The starting design was a 125-residue nanobody directed at a bacterial VapC family toxin from a type II toxin-antitoxin system. It sat against a largely helical surface, using all three CDR loops. Every structure and binding outcome described here was computed, and none was measured.

Target: MLYIDTSVLLVYTLTQTVERERYRPTAEFFAHVASGALAAATSFYALHEVHVFALNSAPDFSVGAAYGRAALVQILSLPLQLFPLLSRVERRRHAARFASLRDSSDLPHAVAAAIHGCEAIVTYDSHFDAVSTVLPCRRPEDFLAQLPRG

Starting binder: QVQLQESGGGLVQAGGSLRLSCAASGRTFGPAAMGWFRQAPGKEREFVATILAILGVTYYTDSVKGRFTISRDNAKNTVYLQMNSLKPDDTAVYYCAAAKSVRNGYNLPSRYDYWGQGTQVTVSS

Structure prediction before any mutation:
């Protein structure tokens, strides 16, 4: 099972016009998630971050809210597993495994991926490179070359 | 923290063109908006152009519409300002800026959280 972080979800749903080179492999990756060829998950942390990004990226609140709702509908239409919020105990217990993360907002994603047994984090965020020895970090395109045909 | 570095300024004759670049480092998702402001000697810093992360929506001040084009490449964390048909009145220090939110507007310096050091553009007659 692959954990999909916020950066990949944003390319898929909201930022494709400024991320054109990334959008093509991201769209193909999600086509394989939709078909069941790739088993994938995300978390309520990622959904929240997508929604907040949409609200912050439009000067009119109602326009930003509409973009955010549309993005979440698109994500929730995929056959993704959705991991719940972490308890305070889970966050504290596992934080040391990912102490090399420079951005504390990345920690819940890494911990959620690890405790639910994900085999990799799929991300465009190079900050996750710092923890690749604990949990592999890959780009969407890395899985397209390795897909079995059938 | 986002750090911004401009390049591409210089001296050019009226009617000429320049392309400014602004490389951003830091945050993963990038800012909600990246844009350009300019300040001529003795004047207040004024809005030139901005581009939003969603849909690539752009805004320009009236005096540059049709001559300047803003674009953004989040994969390279870079924003560009293509300046064509330059006039002496375009002479200024050009600043790259980034905003975490545009909810309260996009065309005032106070709405931008991060600033570059500026690059000089001089248009001779």
């Amino acid at each position: 099972m692959l954990y999909i972080d916020t950066s990949v979800l944003l390319v898929y749903t909201l930022t494709q016009t400024v991320e054109r080179e990334r959008y093509r492999p991201t769209a193909e990756f999600f086509a394989h998630v939709a078909s069941g060829a790739l088993a994938a998950a995300t978390s309520f942390y990622a959904l929240h971050e997508v929604h907040v990004f949409a609200l912050n990226s439009a000067p009119d609140f109602s326009v930003g809210a509409a973009y955010g709702r549309a993005a979440l509908v698109q994500i929730l239409s995929l056959p993704l597993q959705l991991f719940p919020l972490l308890s305070r105990v889970e966050r504290r217990r596992h934080a040391a495994r990912f102490a090399s993360l420079r951005d504390s907002s990345d920690l819940p994603h890494a911990v959620a991926a690890a405790i639910h047994g994900c085999e990799a984090i799929v991300t465009y965020d190079s900050h996750f490179d710092a923890v690749s020895t604990v949990l592999p970090c890959r780009r969407p395109e890395d899985f397209l070359a390795q897909l079995p045909r059938g | 923290q986002v750090q911004l570095q401009e390049s591409g300024g210089g001296l050019v004759q009226a009617g000429g063109s320049l392309r400014l670049s602004c490389a951003a480092s830091g945050r993963t998702f990038g800012p909600a908006a990246m844009g350009w402001f300019r300040q001529a000697p003795g004047k207040e810093r004024e809005f030139v152009a901005t581009i939003l992360a969603i849909l690539g929506v752009t805004y320009y001040t009236d005096s540059v519409k049709g001559r300047f084009t803003i674009s953004r490449d989040n994969a390279k964390n870079t924003v560009y300002l293509q300046m064509n048909s330059l006039k002496p009145d375009d002479t200024a220090v050009y600043y790259c800026a980034a905003a975490k939110s545009v909810r309260n507007g996009y065309n005032l310096p106070s709405r931008y959280d991060y600033w570059g050091q500026g690059t000089q553009v001089t248009v001779s007659s």

Residues are numbered sequentially along each chain, not by an antibody scheme. In the binder's CDR1, Phe29 lay against target Thr6, Ser7, Leu10 and Phe53. In CDR2, Ile54 nestled among target Leu14, Ala54, Ser57 and Tyr67. In CDR3, Val102 shared a backbone-to-backbone hydrogen bond with target Asn56.

## Variant 1: F29L+G30R

The first variant replaced binder Phe29 and its neighbour Gly30, which only grazed target Phe53. Carrying F29L+G30R, the nanobody was predicted to bind far more strongly than the start, and it became the working design.

Leu29 made no stable contact, but Arg30 took over target Ser7, Leu10 and Phe53. Arginine's long aliphatic stem may cover this patch well, although the two changes were not tested separately.

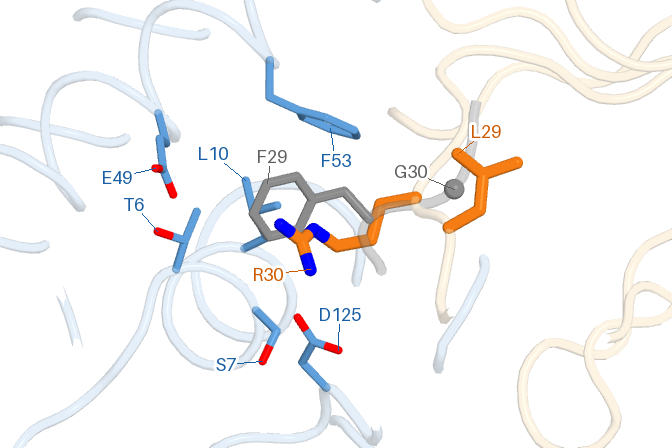
F29L and G30R near target Ser7, Leu10, Glu49 and Phe53, with old side chains gray, new ones orange and target residues blue. Each close-up shows one of several predicted models, with close polar atoms joined by dashes; the text goes by what most predictions agree on, which may be fewer bonds.

## Variant 2: L55F+V102T

Binder Leu55 rested on target Tyr67, and Val102 on target Ser57, Ala58 and Pro59. Owing to L55F+V102T, the modelled complex weakened greatly, and the changes were dropped.

Phe55 still met Tyr67 and made backbone hydrogen bonds to target Leu14 and Thr17. Thr102 kept the backbone bond but lost valine's packing, suggesting that a hydroxyl was a poor substitute for a methyl group here.

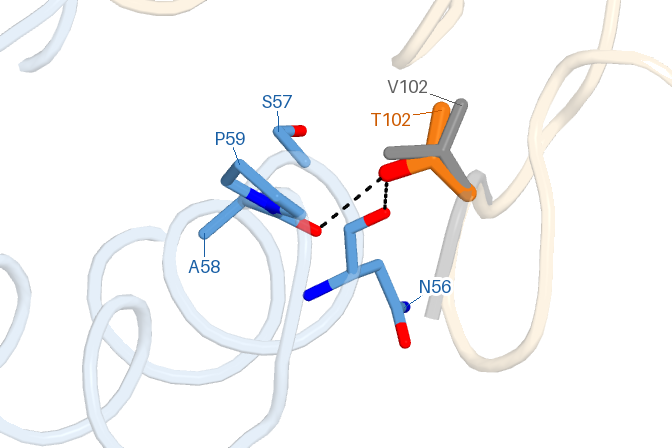
V102T beside target Asn56, Ser57, Ala58 and Pro59.

## Variant 3: S101G+V102L

Binder Ser101 and Val102 both hydrogen-bonded to target Asn56. Against the working design, S101G+V102L lost heavily on predicted binding.

The variant could not be placed reliably, so its contacts were unknown. Glycine removes a hydroxyl and may have loosened the loop, while leucine may have been too long for valine's site.

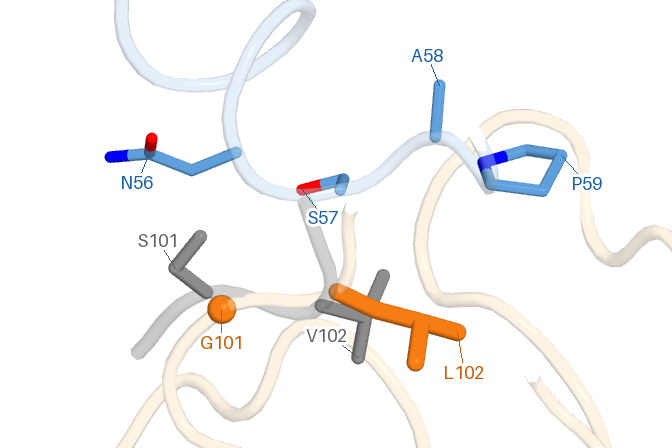
S101G and V102L near target Asn56 through Pro59.

## Variant 4: R30Y+Y59F

Binder Arg30 covered target Ser7, Leu10 and Phe53, whereas binder Tyr59 merely brushed target Pro59. The pair R30Y+Y59F was computed to underperform the working design by a wide margin.

Phe59 remained peripheral. Tyr30 kept Ser7 and Phe53 and hydrogen-bonded to target Glu19 and Arg22, but left Leu10. A rigid, neutral ring may have suited this site less than a flexible, positive side chain.

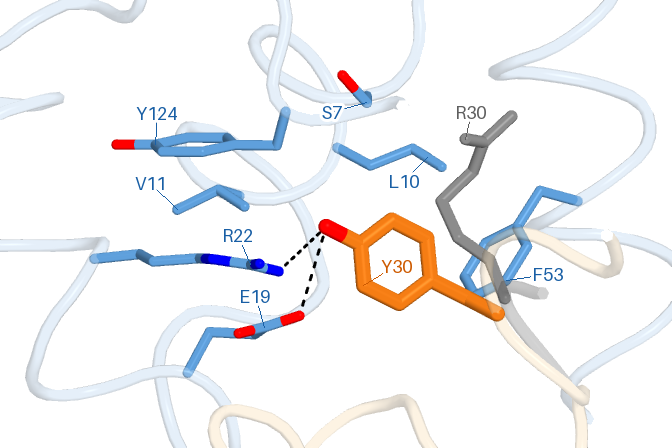
R30Y among target Ser7, Leu10, Glu19, Arg22 and Phe53.

## Variant 5: R27W+R103Y

Binder Arg27 leaned on target His127, and Arg103 skimmed target Leu55, Asn56, Ala58 and Pro59. Once R27W+R103Y was introduced, binding was expected to fall far below that of the working design.

Trp27 found no lasting partner, Tyr103 lay against target Asp60 and Phe61, and binder Val102 lost Pro59. Removing two positive charges near an acidic surface, or displacing CDR3, could have been responsible.

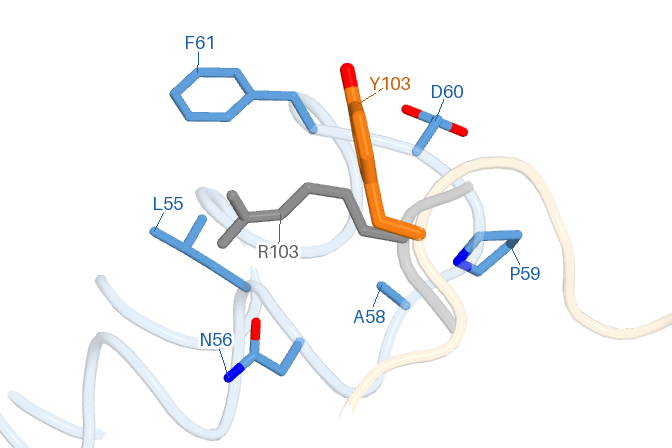
R103Y near target Leu55, Asn56, Pro59, Asp60 and Phe61.

## Variant 6: I54F+R103K

Binder Ile54 touched target Leu14, Phe53, Ala54, Ser57 and Tyr67, while Arg103 made only glancing contacts. Carrying I54F+R103K, the nanobody was predicted to be a much weaker binder than the working design.

No dependable binding geometry emerged. Since lysine preserves the charge, crowding by the phenyl ring seemed the likelier cause.

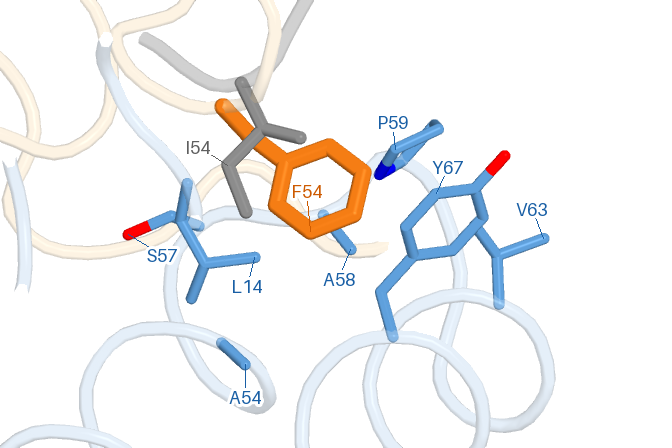
I54F among target Leu14, Ala54, Ser57 and Tyr67.

## Variant 7: G56R+V102T

Binder Gly56 lightly touched target Thr17 and Val18, and Val102 held target Asn56 through Pro59. Owing to G56R+V102T, the computed complex weakened sharply relative to the working design.

Its arrangement was uncertain. Arginine may have been too bulky, but V102T had also appeared in variant 2, which cast suspicion on threonine.

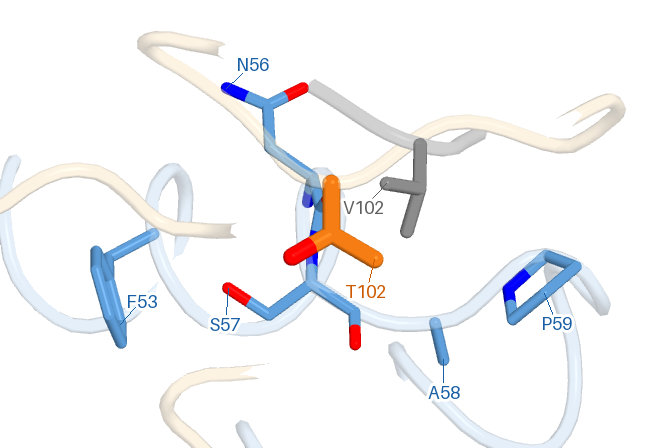
V102T, with the variant laid onto the earlier design's pose, near target Phe53 and Asn56 through Pro59.

## Variant 8: L55G+G56A

Binder Leu55 contacted target Tyr67, with Gly56 at the fringe of target Thr17 and Val18. Against the working design, L55G+G56A won on predicted binding and was carried forward.

Gly55 only grazed target Leu14 and Thr17, while Ala56 made a backbone hydrogen bond to Thr17. Binder Arg30 lost target Ser7. Moving the glycine one position may have let the loop settle more comfortably, outweighing the lost packing.

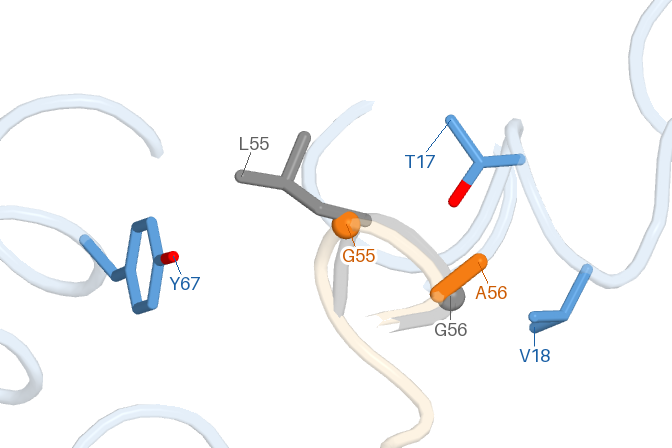
L55G and G56A beside target Thr17, Val18 and Tyr67.

## Variant 9: L52W+I54W

Binder Leu52 skirted target Val18, Ser57 and Pro59, and Ile54 occupied the site lined by target Leu14, Phe53 and Tyr67. In the prediction, L52W+I54W fell far short of the new working design.

The binder had no well-defined placement. As in variant 6, an aromatic ring may have overfilled the isoleucine site, though Trp52 could also have interfered.

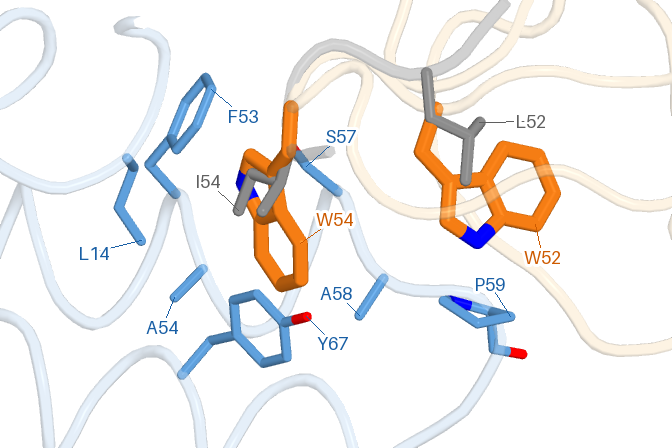
L52W and I54W near target Leu14, Phe53, Ser57, Pro59 and Tyr67.

## Variant 10: G26N+Y106D

Binder Gly26 had no regular partner, while Tyr106 lay on target Pro59. With G26N+Y106D in place, binding was expected to drop steeply from that of the working design.

Neither new residue engaged the target, and binder Ser101 lost its hydrogen bond to target Asn56. Aromatic rings pack well against proline, so losing tyrosine plausibly deprived CDR3 of support.

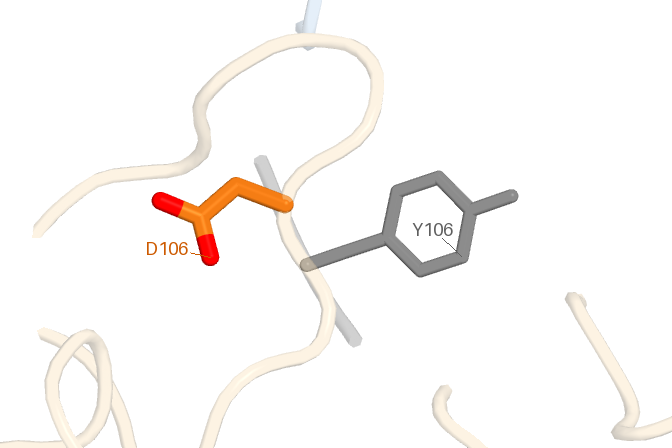
Y106D, with the old binder laid onto the new pose and no target residue close enough to draw.

## Variant 11: T28Y+V102N

Binder Thr28 touched target Asp125 and hydrogen-bonded to Ser126, while Val102 covered target Ser57 through Pro59. Carrying T28Y+V102N, the nanobody was predicted to bind far more weakly than the working design.

Tyr28 kept Asp125 but lost the hydrogen bonds. Asn102 retained only the backbone bond to target Asn56, and binder Tyr106 left Pro59. Again, a polar residue seemed unable to reproduce valine's packing.

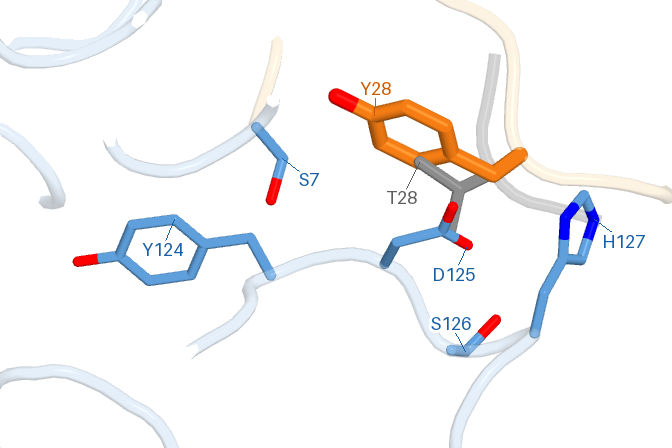
T28Y near target Tyr124, Asp125, Ser126 and His127.

## Variant 12: S101R+R103N

Binder Ser101 and Arg103 now both hydrogen-bonded to target Asn56, and Arg103 also met target Leu55. Owing to S101R+R103N, the modelled complex became much weaker than that of the working design.

No trustworthy pose was found. A long side chain at 101 and a shorter one at 103 may have disrupted the bonding around Asn56.

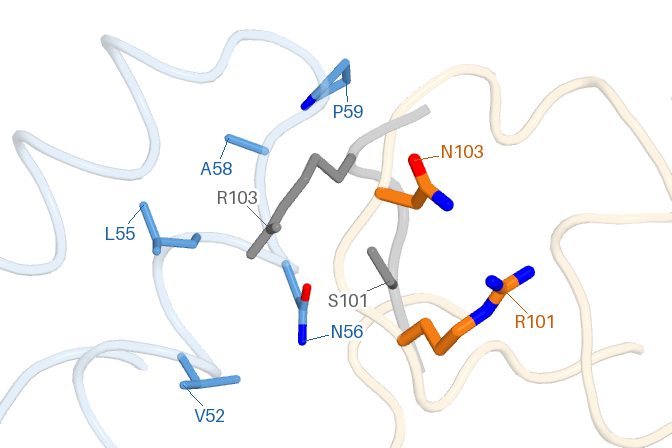
S101R and R103N, with the variant laid onto the earlier design's pose, near target Leu55, Asn56 and Pro59.

## Variant 13: P31E+V102S

Binder Pro31 just reached target Phe53, and Val102 still lay along target Asn56 through Pro59. Against the working design, P31E+V102S lost by a large margin in predicted binding.

Its contacts could not be assigned with confidence. Serine offers little nonpolar surface, and a charge beside Phe53 may have added a penalty.

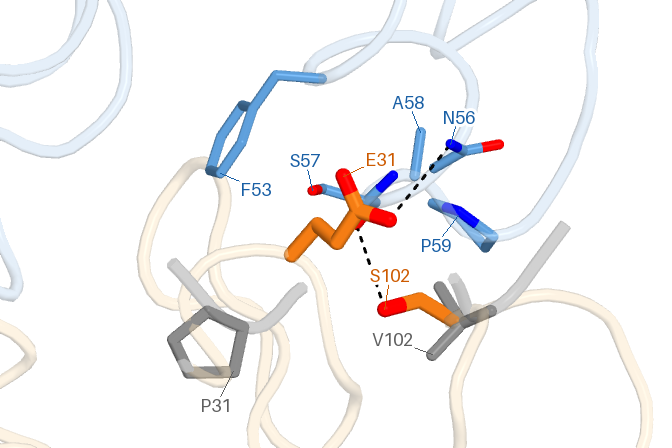
P31E and V102S near target Phe53 and Asn56 through Pro59.

## Variant 14: G26A+R27V

Binder Gly26 made no consistent contact, but Arg27 formed a salt bridge with target Asp103 and a hydrogen bond with His127. The pair G26A+R27V roughly matched the working design in computed binding and was not adopted.

Neither new residue held the target, although binder Arg30 regained target Ser7 and binder Asn74 gained a backbone bond to target Val18. Either these gains compensated, or Arg27 had contributed little.

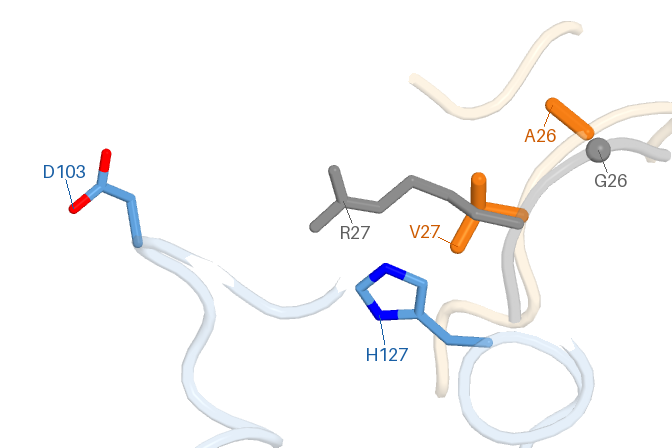
G26A and R27V near target Asp103 and His127.

## Variant 15: P31L+V57P

Binder Pro31 grazed target Phe53, and Val57 had no persistent target contact. Once P31L+V57P was introduced, binding was expected to rise far above that of the working design, and both changes were kept.

Leu31 and Pro57 touched no more than their predecessors, so their own contacts did not explain the gain. Elsewhere, binder Arg27 gained salt bridges to target Asp106 and Asp125, and Leu29 reached target Glu19, while Arg30 lost target Leu10 and Val102 lost target Pro59. The changes may have acted by reshaping the loops.

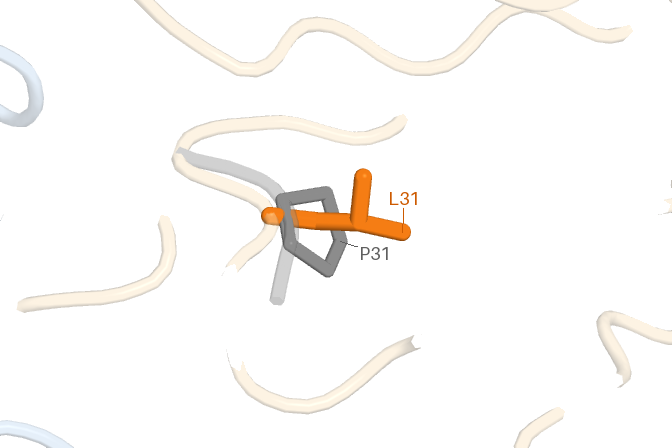
P31L, with no target residue close enough to draw.

## What the predictions favor

The best design overall carried F29L+G30R+P31L+L55G+G56A+V57P and was predicted to bind far better than the start, with a confidently modelled interface.

Final binder: QVQLQESGGGLVQAGGSLRLSCAASGRTLRLAAMGWFRQAPGKEREFVATILAIGAPTYYTDSVKGRFTISRDNAKNTVYLQMNSLKPDDTAVYYCAAAKSVRNGYNLPSRYDYWGQGTQVTVSS

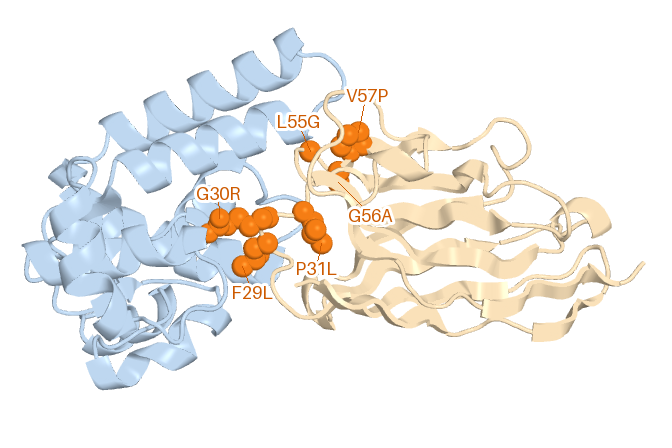
The whole final complex, with the target pale blue, the binder pale orange and side chains that differ from the start as orange spheres.

Because changes came in pairs, preferences at single positions remain inferences. The predictions favor two compact, branched, nonpolar anchors on the binder: Ile54 against target Leu14, Phe53 and Tyr67, and Val102 against target Ser57 and Ala58. Around Val102, they favor a small hydrogen-bonding residue at 101 for target Asn56, arginine at 103, and an aromatic ring at 106 for target Pro59.

In CDR1, they favor Arg30, which ultimately paired with target Glu49. Binder Arg27 also met acidic residues, though it had earlier been replaceable. Leu31, Gly55, Ala56 and Pro57 appear useful mainly for loop shape. The changes to avoid are aromatic bulk at binder positions 30 and 54, polar or larger residues at 102, and disturbance of the hydrogen bonds to target Asn56.